# Side-chain replacements in a nanobody against a Dysgonomonas lipocalin-like protein

The target was a lipocalin-like domain-containing protein from Dysgonomonas. Its binding site lay mainly on strands, with some loop residues, and mixed aromatic side chains with acidic and basic ones.

Target sequence: MKHLSCVLLVVLVISCSSDNENEPEYIDNSLLWGSWYRKDTSVDSTVYIFKTDLCTSEYWETWPTTSKVDSYSWTYKLTKDNIILNDKHERPYKLAGNKLSVFENKSTWIEYTKVE

The starting binder was a nanobody of 126 residues: QVQLVESGGGLVQAGGSLRLSCAASGRTDETFGMGWFRQAPGKEREIVGAINLDSGHEYYADSVRGRVTISRDYAQNTVYLQMNSLKPEDTAVYYCAALESFPVRSLRLLRGYDYWGQGTQVTVSS

The predicted pose of the binder on its target:
């Protein structure tokens, strides 16, 4: 009994640790759905919109007048620790309550707040 | 991990045209934008124009709007800057830059660009 349990544990650990190239463990992404906001400076802001399988960024200027000046979209999937963009680009993330943090490059975490 | 090489700079008479090239090599699969910037002596580096490689959206600075066009050649990983009706105040070192960050906020933000070329001199004589 105990020997079988140890064997099953090793197999499960091996299966879980082999996701990077072969079979990522995609999870439900519904907690991300909606709009997320960041005031970038006193005159501009970013909104990220997550839908079922697409995320869209919108860049807004608020000075001299409020306008959307850029918009981009990617497909995405979610794992426990990463947002996977266009099926290949991994971005670490943290989701806690109404805060979403994304590691946008090797050295930078950026925080966004949920918008209803 | 991305290398950018500008070419096509040189001396041109006022009213003339010039086409700059930016060849990208290395790991370009995470490049979401390409931009052209310039720096005149004693001035800050400023955007000239940029393109979102995913959406095709283009941005141009007001100082050059209507006089420059960005284009790209996917087969050669090359972005071009066509400059027309050149003026002496367009004299500067022109830099190509690549944007790899996600989420992308804007093509206009200098601080968003991750890789830079060494620059090519453009000199416009009157």
């Amino acid at each position: 009994m105990k020997h079988l349990s140890c064997v099953l544990l090793v197999v499960l650990v091996i299966s879980c640790s082999s996701d990077n190239e072969n079979e990522p463990e995609y999870i439900d992404n519904s907690l991300l759905w909606g709009s997320w906001y960041r005031k970038d400076t006193s005159v501009d802001s970013t909104v990220y919109i997550f839908k079922t399988d697409l995320c869209t960024s919108e860049y807004w200027e608020t000075w001299p007048t409020t306008s959307k000046v850029d918009s981009y979209s990617w497909t995405y999937k979610l794992t426990k620790d990463n947002i996977i963009l266009n099926d290949k680009h991994e971005r670490p993330y943290k989701l806690a309550g109404n805060k979403l943090s994304v590691f946008e490059n090797k050295s930078t975490w950026i925080e966004y707040t949920k918008v209803e | 991990q991305v290398q950018l090489v500008e070419s096509g700079g040189g001396l041109v008479q006022a009213g003339g045209s010039l086409r700059l090239s930016c060849a990208a090599s290395g790991r370009t699969d995470e490049t979401f934008g390409m931009g052209w910037f310039r720096q005149a002596p004693g001035k800050e580096r400023e955007i000239v124009g940029a393109i979102n490689l995913d959406s095709g959206h283009e941005y141009y600075a007001d100082s050059v709007r209507g006089r420059v066009t960005i284009s790209r050649d996917y087969a050669q990983n090359t972005v071009y800057l066509q400059m027309n009706s050149l003026k002496p105040e367009d004299t500067a070192v022109y830099y190509c830059a690549a944007l790899e960050s996600f989420p992308v906020r804007s093509l206009r933000l200098l601080r968003g660009y991750d890789y830079w070329g060494q620059g090519t001199q453009v000199t416009v004589s009157s």

None of the binders was made or assayed, and all structures and binding effects were computed. Residues are numbered sequentially along each chain, not by an antibody scheme. Each round introduced replacements into the binder's recognition loops (CDR1, CDR2 and CDR3) and compared the variant with the incumbent, the best design up to that point.

## Round 1: N52→L

Binder N52, in CDR2, only grazed target Y72. With N52→L adopted, the target was predicted to be held far more tightly, and the variant became the incumbent.

The leucine packed against Y72, suggesting that a nonpolar side chain suited this ring better than an amide. Elsewhere, binder E30 gained a salt bridge to target K106, binder F32 met target L85, and binder D54 formed a hydrogen bond to target N86.

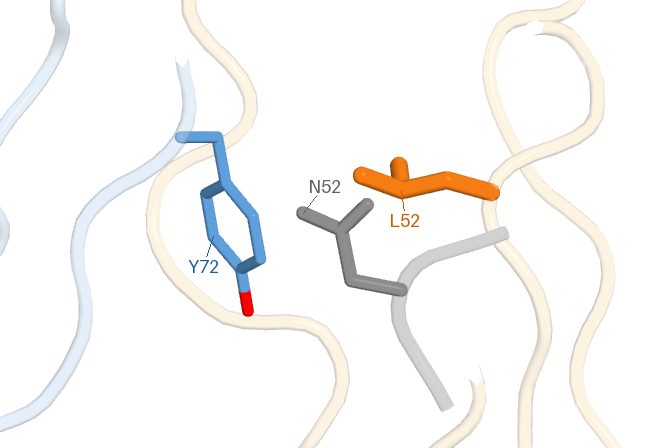
N52→L beside target Y72, with the old side chain in gray, the new one in orange and the target in blue. Each close-up shows one of several predicted models, with close polar atoms joined by dashes; some don't hold up in repeat predictions, and the text doesn't count them.

## Round 2: R27→K, T31→N and F102→K

In CDR1, R27 lay near the like charge of target K106, and T31 brushed target H89. In CDR3, F102 rested against target Y48, W74, L85 and R91. The predicted grip loosened greatly, and the incumbent stayed.

The variant could not be placed reliably on the target. Putting a charged lysine among largely nonpolar neighbours was a plausible cause, although the three replacements were not separated.

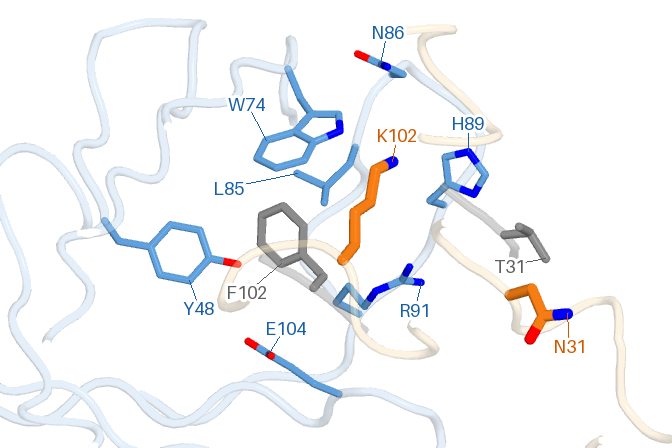
F102→K and T31→N, with target Y48, W74, L85, H89 and R91.

## Round 3: T31→V, R108→Y and R111→S

Binder T31 lay at the edge of target H89. In CDR3, R108 formed a salt bridge with target D70 and a hydrogen bond to the backbone of target V69, while R111 paired with target D44. The variant was expected to bind far more weakly than the incumbent and was discarded.

The tyrosine packed against target Y59, V69 and D70 and hydrogen-bonded to D70, but the valine and serine found no stable partners. The three additional contacts from round 1 also disappeared. Removing two positive charges from an acidic surface may have contributed.

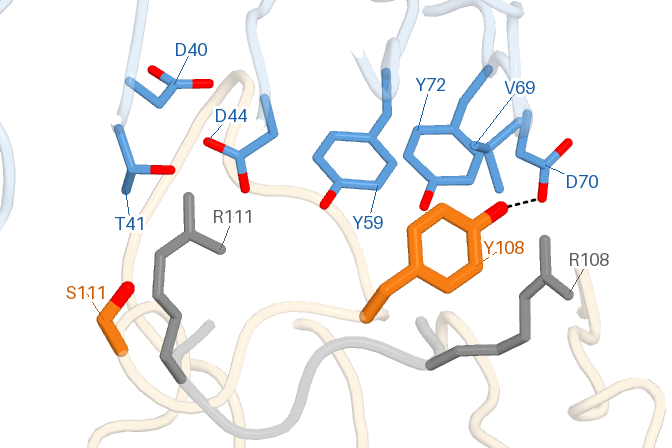
R108→Y and R111→S, with target D44, Y59, V69 and D70.

## Round 4: E30→D, P103→S and L107→F

In CDR1, E30 paired with target K106. In CDR3, P103 lay against target Y48, S57 and E104, and L107 against target Y72. With these replacements, the target was predicted to be held more tightly, and all three were carried forward.

The aspartate formed a salt bridge with target R91, the serine's backbone hydrogen-bonded to target Y72, and the phenylalanine merely skimmed target D70. Binder S101 gained a hydrogen bond to target E104 as binder R105 lost its salt bridge there. Removing proline may have let the loop settle differently, but no single replacement could be credited.

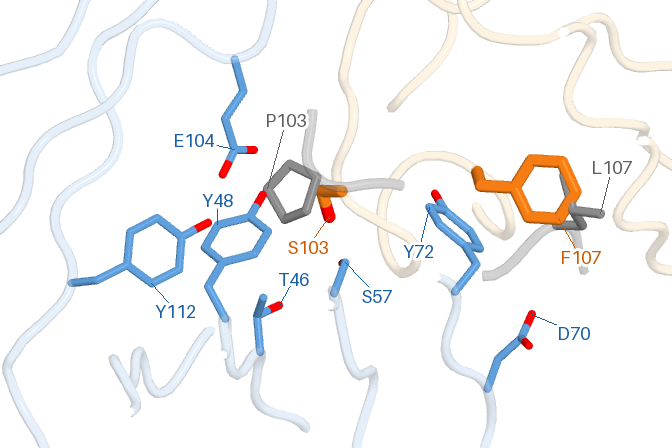
P103→S and L107→F, with target Y48, S57, D70, Y72 and E104.

## Round 5: T31→I

Binder T31 still made only marginal contact with target H89. The modelled grip neither tightened nor loosened appreciably, so threonine was retained.

Isoleucine was equally peripheral to H89, and its extra nonpolar surface apparently found little to cover.

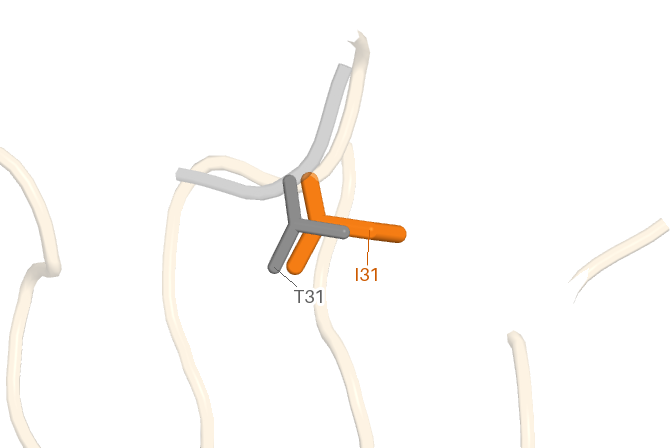
T31→I, with no target residue near enough to be drawn.

## Round 6: D114→E

Binder D114, in CDR3, rested against target K106. The variant was expected to bind about as tightly as the incumbent, which remained in place.

The longer glutamate packed against target N105 and hydrogen-bonded to it. With the charge conserved, this seemed an even exchange between neighbouring residues of a target loop.

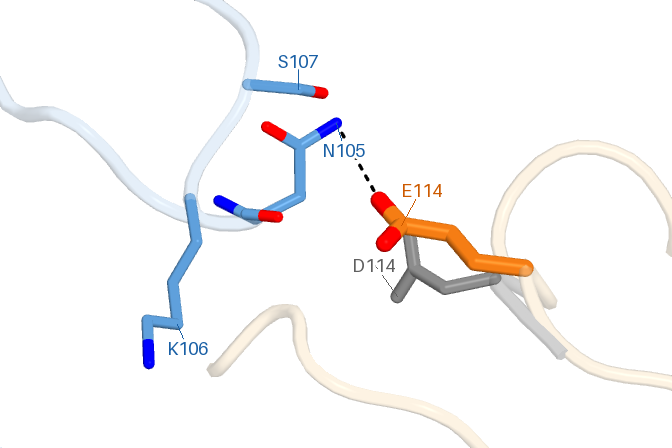
D114→E, with target N105, K106 and S107.

## Round 7: S101→V

Binder S101, in CDR3, lay against target E104 and hydrogen-bonded to it. Had S101→V been adopted, the target would have been held far more weakly, according to the prediction, so serine stayed.

Valine made only glancing contact with target R91 and E104. Its branched side chain has no hydroxyl to offer a carboxylate, which probably explained the loss.

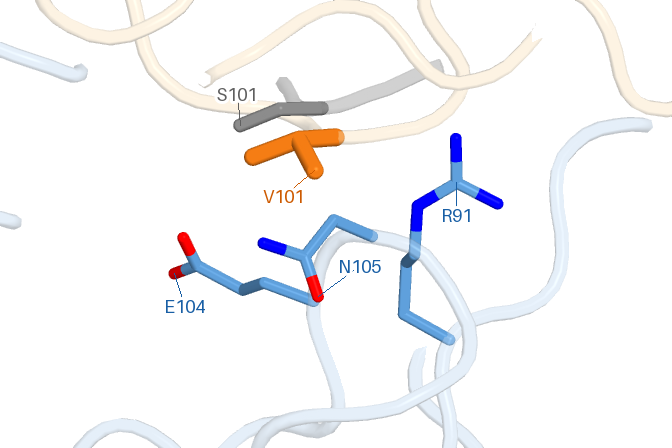
S101→V, with target R91, E104 and N105.

## Round 8: V104→A and Y115→K

Both positions lay in CDR3. Binder V104 touched target S57, E58, Y59, D70, S71 and Y72, and binder Y115 touched target K106. The predicted grip tightened, and the double variant became the incumbent.

Alanine kept the backbone hydrogen bonds to target S57 and Y72 despite its smaller footprint, while lysine had no persistent partner. Binder F102 gained a backbone hydrogen bond to target W74, and binder R108 bonded to the backbone of target V69. A smaller side chain may have seated the loop better, although neither replacement was examined alone.

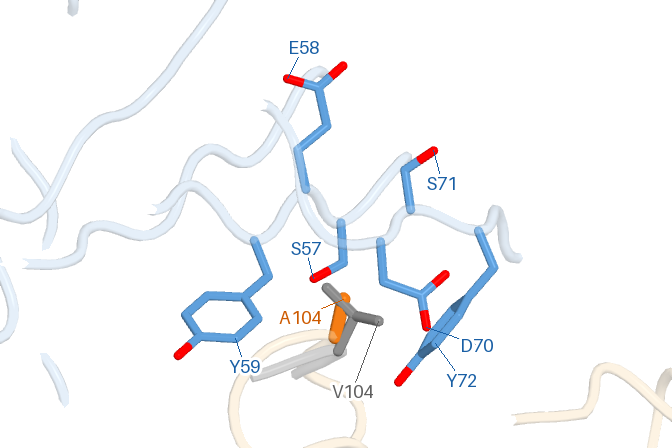
V104→A, with target S57, E58, Y59, D70, S71 and Y72.

## Round 9: T31→D

In the new incumbent, binder T31 again scarcely reached target H89. The aspartate variant was expected to bind more weakly and was not kept.

Aspartate was just as marginal, but binder D30 lost its packing with target K106, as did binder R108 with target Y59. The local contacts did not explain the result. Since isoleucine had been tolerated, another negative charge beside binder D29 and D30 may have disturbed the loop.

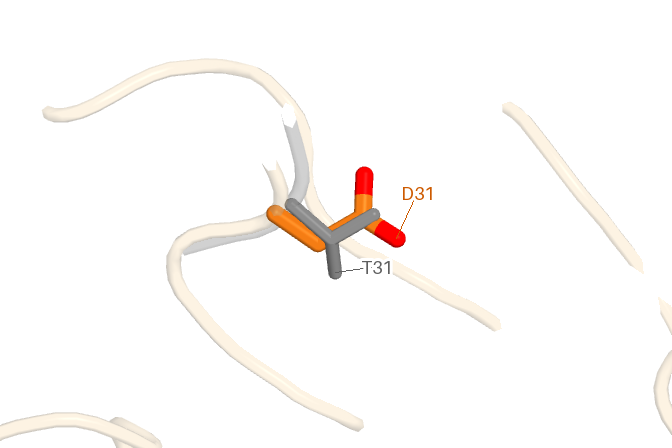
T31→D, with no target residue close enough to appear.

## Round 10: F102→Y

Binder F102 sat among target Y48, W74, L85, R91, V102 and E104. With tyrosine in its place, the target was predicted to be held far more weakly, and the incumbent stood.

The ring kept most of its neighbours, but its backbone hydrogen bond moved from target W74 to Y72, and binder L52 lost contact with W74. The likeliest inference was that this largely nonpolar pocket accommodated a hydroxyl poorly, through crowding or the cost of stripping away its water.

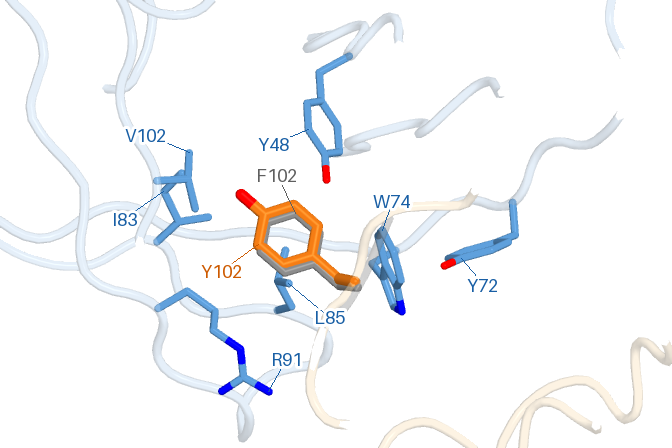
F102→Y, with target Y48, Y72, W74, L85, R91 and V102.

## Round 11: L52→I

Binder L52 lay against target Y72 and W74. The computed grip was essentially unchanged, and leucine was kept.

Isoleucine packed only against Y72, which binder F32 now also reached. Either aliphatic isomer therefore appeared adequate beside this aromatic surface.

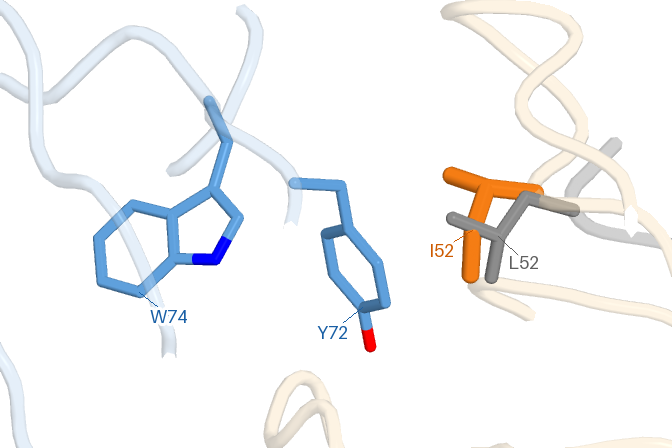
L52→I, with target Y72 and W74.

## Round 12: D30→L and R105→G

Binder D30 formed a salt bridge with target K106. In CDR3, R105 paired with target D40 and D44 and leaned on target Y59. The variant was expected to bind far more weakly than the incumbent and was rejected.

Leucine preserved the packing with K106 and a backbone hydrogen bond to target R91, whereas glycine hardly reached Y59. Both positions had lost their salt bridges, so either could have contributed.

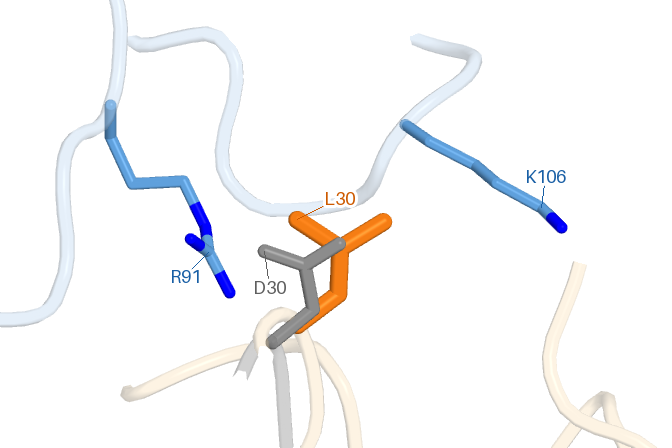
D30→L, with target R91 and K106.

## Round 13: D30→G, F32→V and F107→V

In CDR1, D30 engaged target R91 and K106, and F32 lay against target W74, L85, H89 and R91. Binder F107 now rested on target Y72. Had these replacements been adopted, the predicted hold would have been far weaker, so none was kept.

No dependable bound arrangement emerged. The loss of two aromatic rings and a salt bridge, together with glycine's flexibility, offered several possible causes that could not be distinguished.

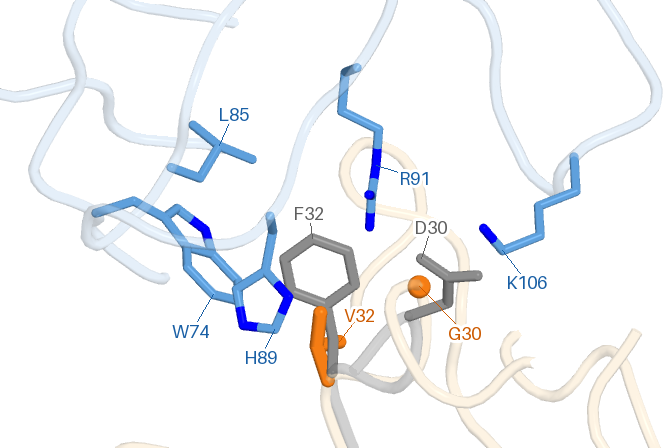
F32→V and D30→G, with target W74, L85, H89, R91 and K106.

## Round 14: R105→L

Binder R105, the partner of target D40 and D44, was now replaced alone. The modelled grip loosened greatly, and arginine stayed.

Leucine still packed against target Y59 but engaged neither aspartate. Together with round 12, this suggested that nonpolar contact could not substitute for a positive charge reaching the acidic pair.

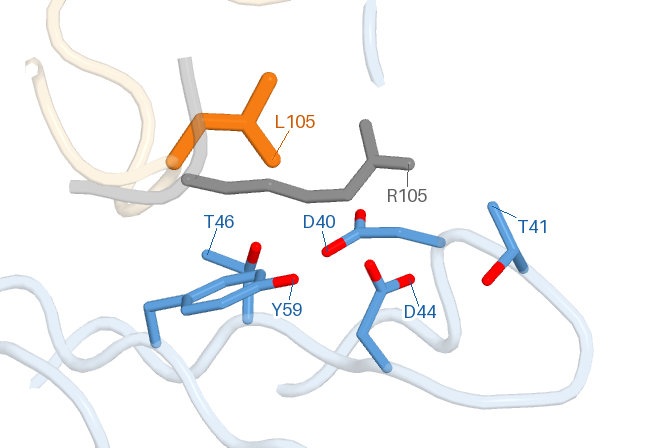
R105→L, with target D40, D44 and Y59.

## Round 15: E100→F

Binder E100, in CDR3, touched target N105 and hydrogen-bonded through its backbone to target R91. The variant was expected to bind about as tightly as the incumbent and was not carried forward.

Phenylalanine reproduced both contacts despite its very different chemistry, implying that neither required the carboxylate.

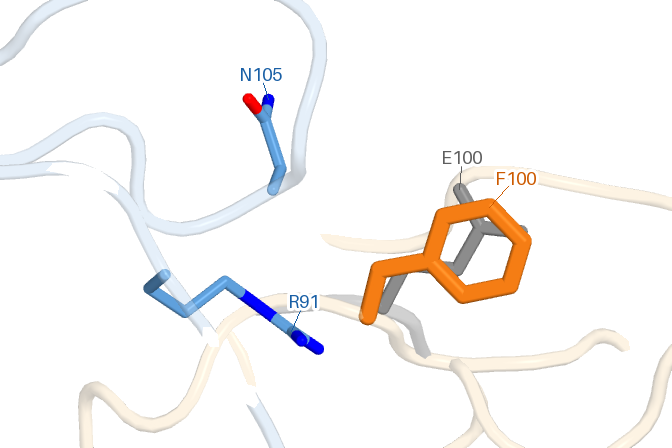
E100→F, with target R91 and N105.

## Round 16: T31→I and F102→P

Binder T31 skirted target H89, while binder F102 occupied the pocket around target Y48, W74 and L85. With both replaced, the target was predicted to be held far more weakly, and the incumbent remained.

The complex could not be modelled with confidence. Because T31→I alone had been neutral in an earlier incumbent, proline was the probable cause, as it removes the aromatic ring and constrains the backbone.

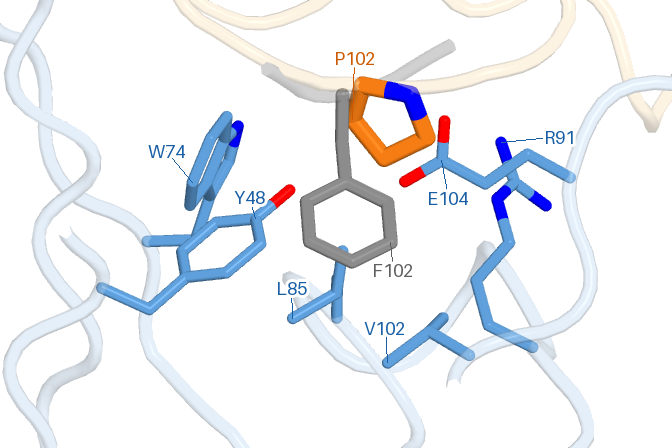
F102→P, with target Y48, W74, L85, R91, V102 and E104.

## Round 17: D54→E and R108→Y

Binder D54, in CDR2, hydrogen-bonded to target N86 and H89 and paired with target K88. Binder R108 engaged target Y59, V69 and D70. The predicted grip loosened, and the variant was set aside.

Glutamate retained the aspartate's partners. Tyrosine exchanged the salt bridge with D70 for a hydrogen bond and lost the bond to the V69 backbone. As in round 3, the missing charge was a reasonable suspect, but R108→Y was never isolated.

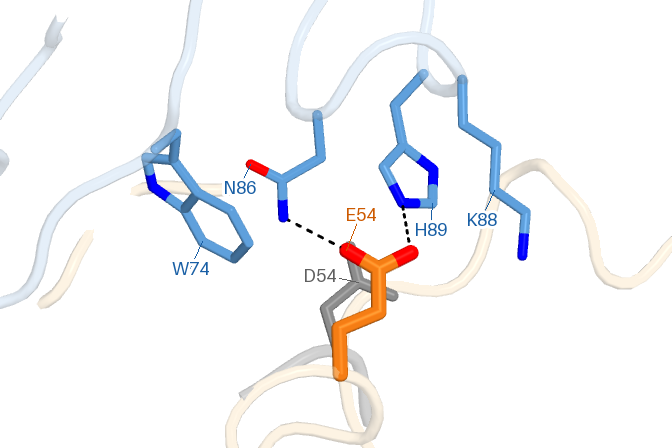
D54→E, with target W74, N86, K88 and H89.

## Round 18: E100→S and F107→W

Binder E100 contacted target R91 and N105, and binder F107 lay on target Y72. The variant was expected to bind far more weakly than the incumbent, which was retained.

Both new residues kept those contacts, with serine adding a hydrogen bond to the backbone of target N105 and tryptophan one to target D70. However, binder D30 lost its backbone bond to target R91, and binder S101 its packing with target E104. The interface may have shifted unfavourably, although the contacts did not clearly explain so large a loss.

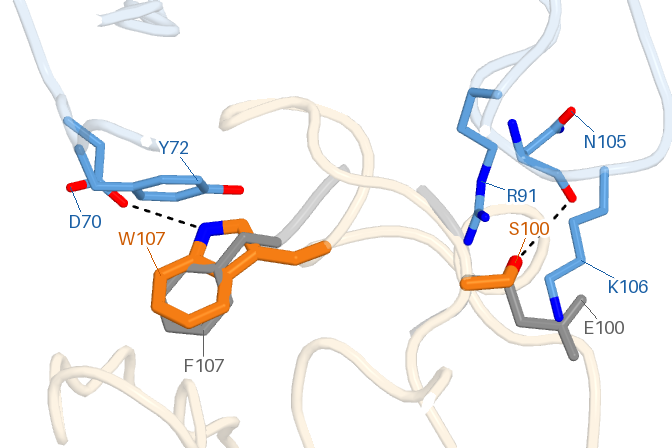
E100→S and F107→W, with target D70, Y72, R91, N105 and K106.

## The resulting design and the target's preferences

The best design was the incumbent established in round 8, which carried E30→D, N52→L, P103→S, V104→A, L107→F and Y115→K. Its interface was modelled with confidence, and it was predicted to bind far more tightly than the starting nanobody.

Final sequence: QVQLVESGGGLVQAGGSLRLSCAASGRTDDTFGMGWFRQAPGKEREIVGAILLDSGHEYYADSVRGRVTISRDYAQNTVYLQMNSLKPEDTAVYYCAALESFSARSFRLLRGYDKWGQGTQVTVSS

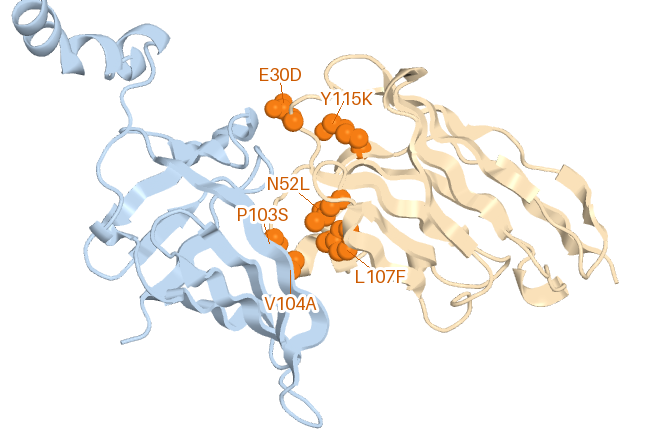
The final complex, with the target in pale blue, the binder in pale orange and side chains that differ from the start as orange spheres.

The predictions favoured a nonpolar centre bordered by matched polar groups. Single replacements gave the firmest evidence: the binder did best with phenylalanine at 102 against target Y48, W74 and L85, leucine or isoleucine at 52 against target Y72, serine at 101 beside target E104, and arginine at 105 facing target D40 and D44. Combined replacements gave more tentative support to binder D30 near target K106, binder F32 on target W74, binder R108 opposite target D70, and binder S103, A104 and F107 around target Y72.

Isoleucine at binder position 31, phenylalanine at 100 and glutamate at 114 were tolerated without predicted gain. The predictions argued against adding an acid at 31, removing the hydroxyl at 101, altering the ring at 102 even by a hydroxyl, or giving up the positive charges that faced the target's aspartates.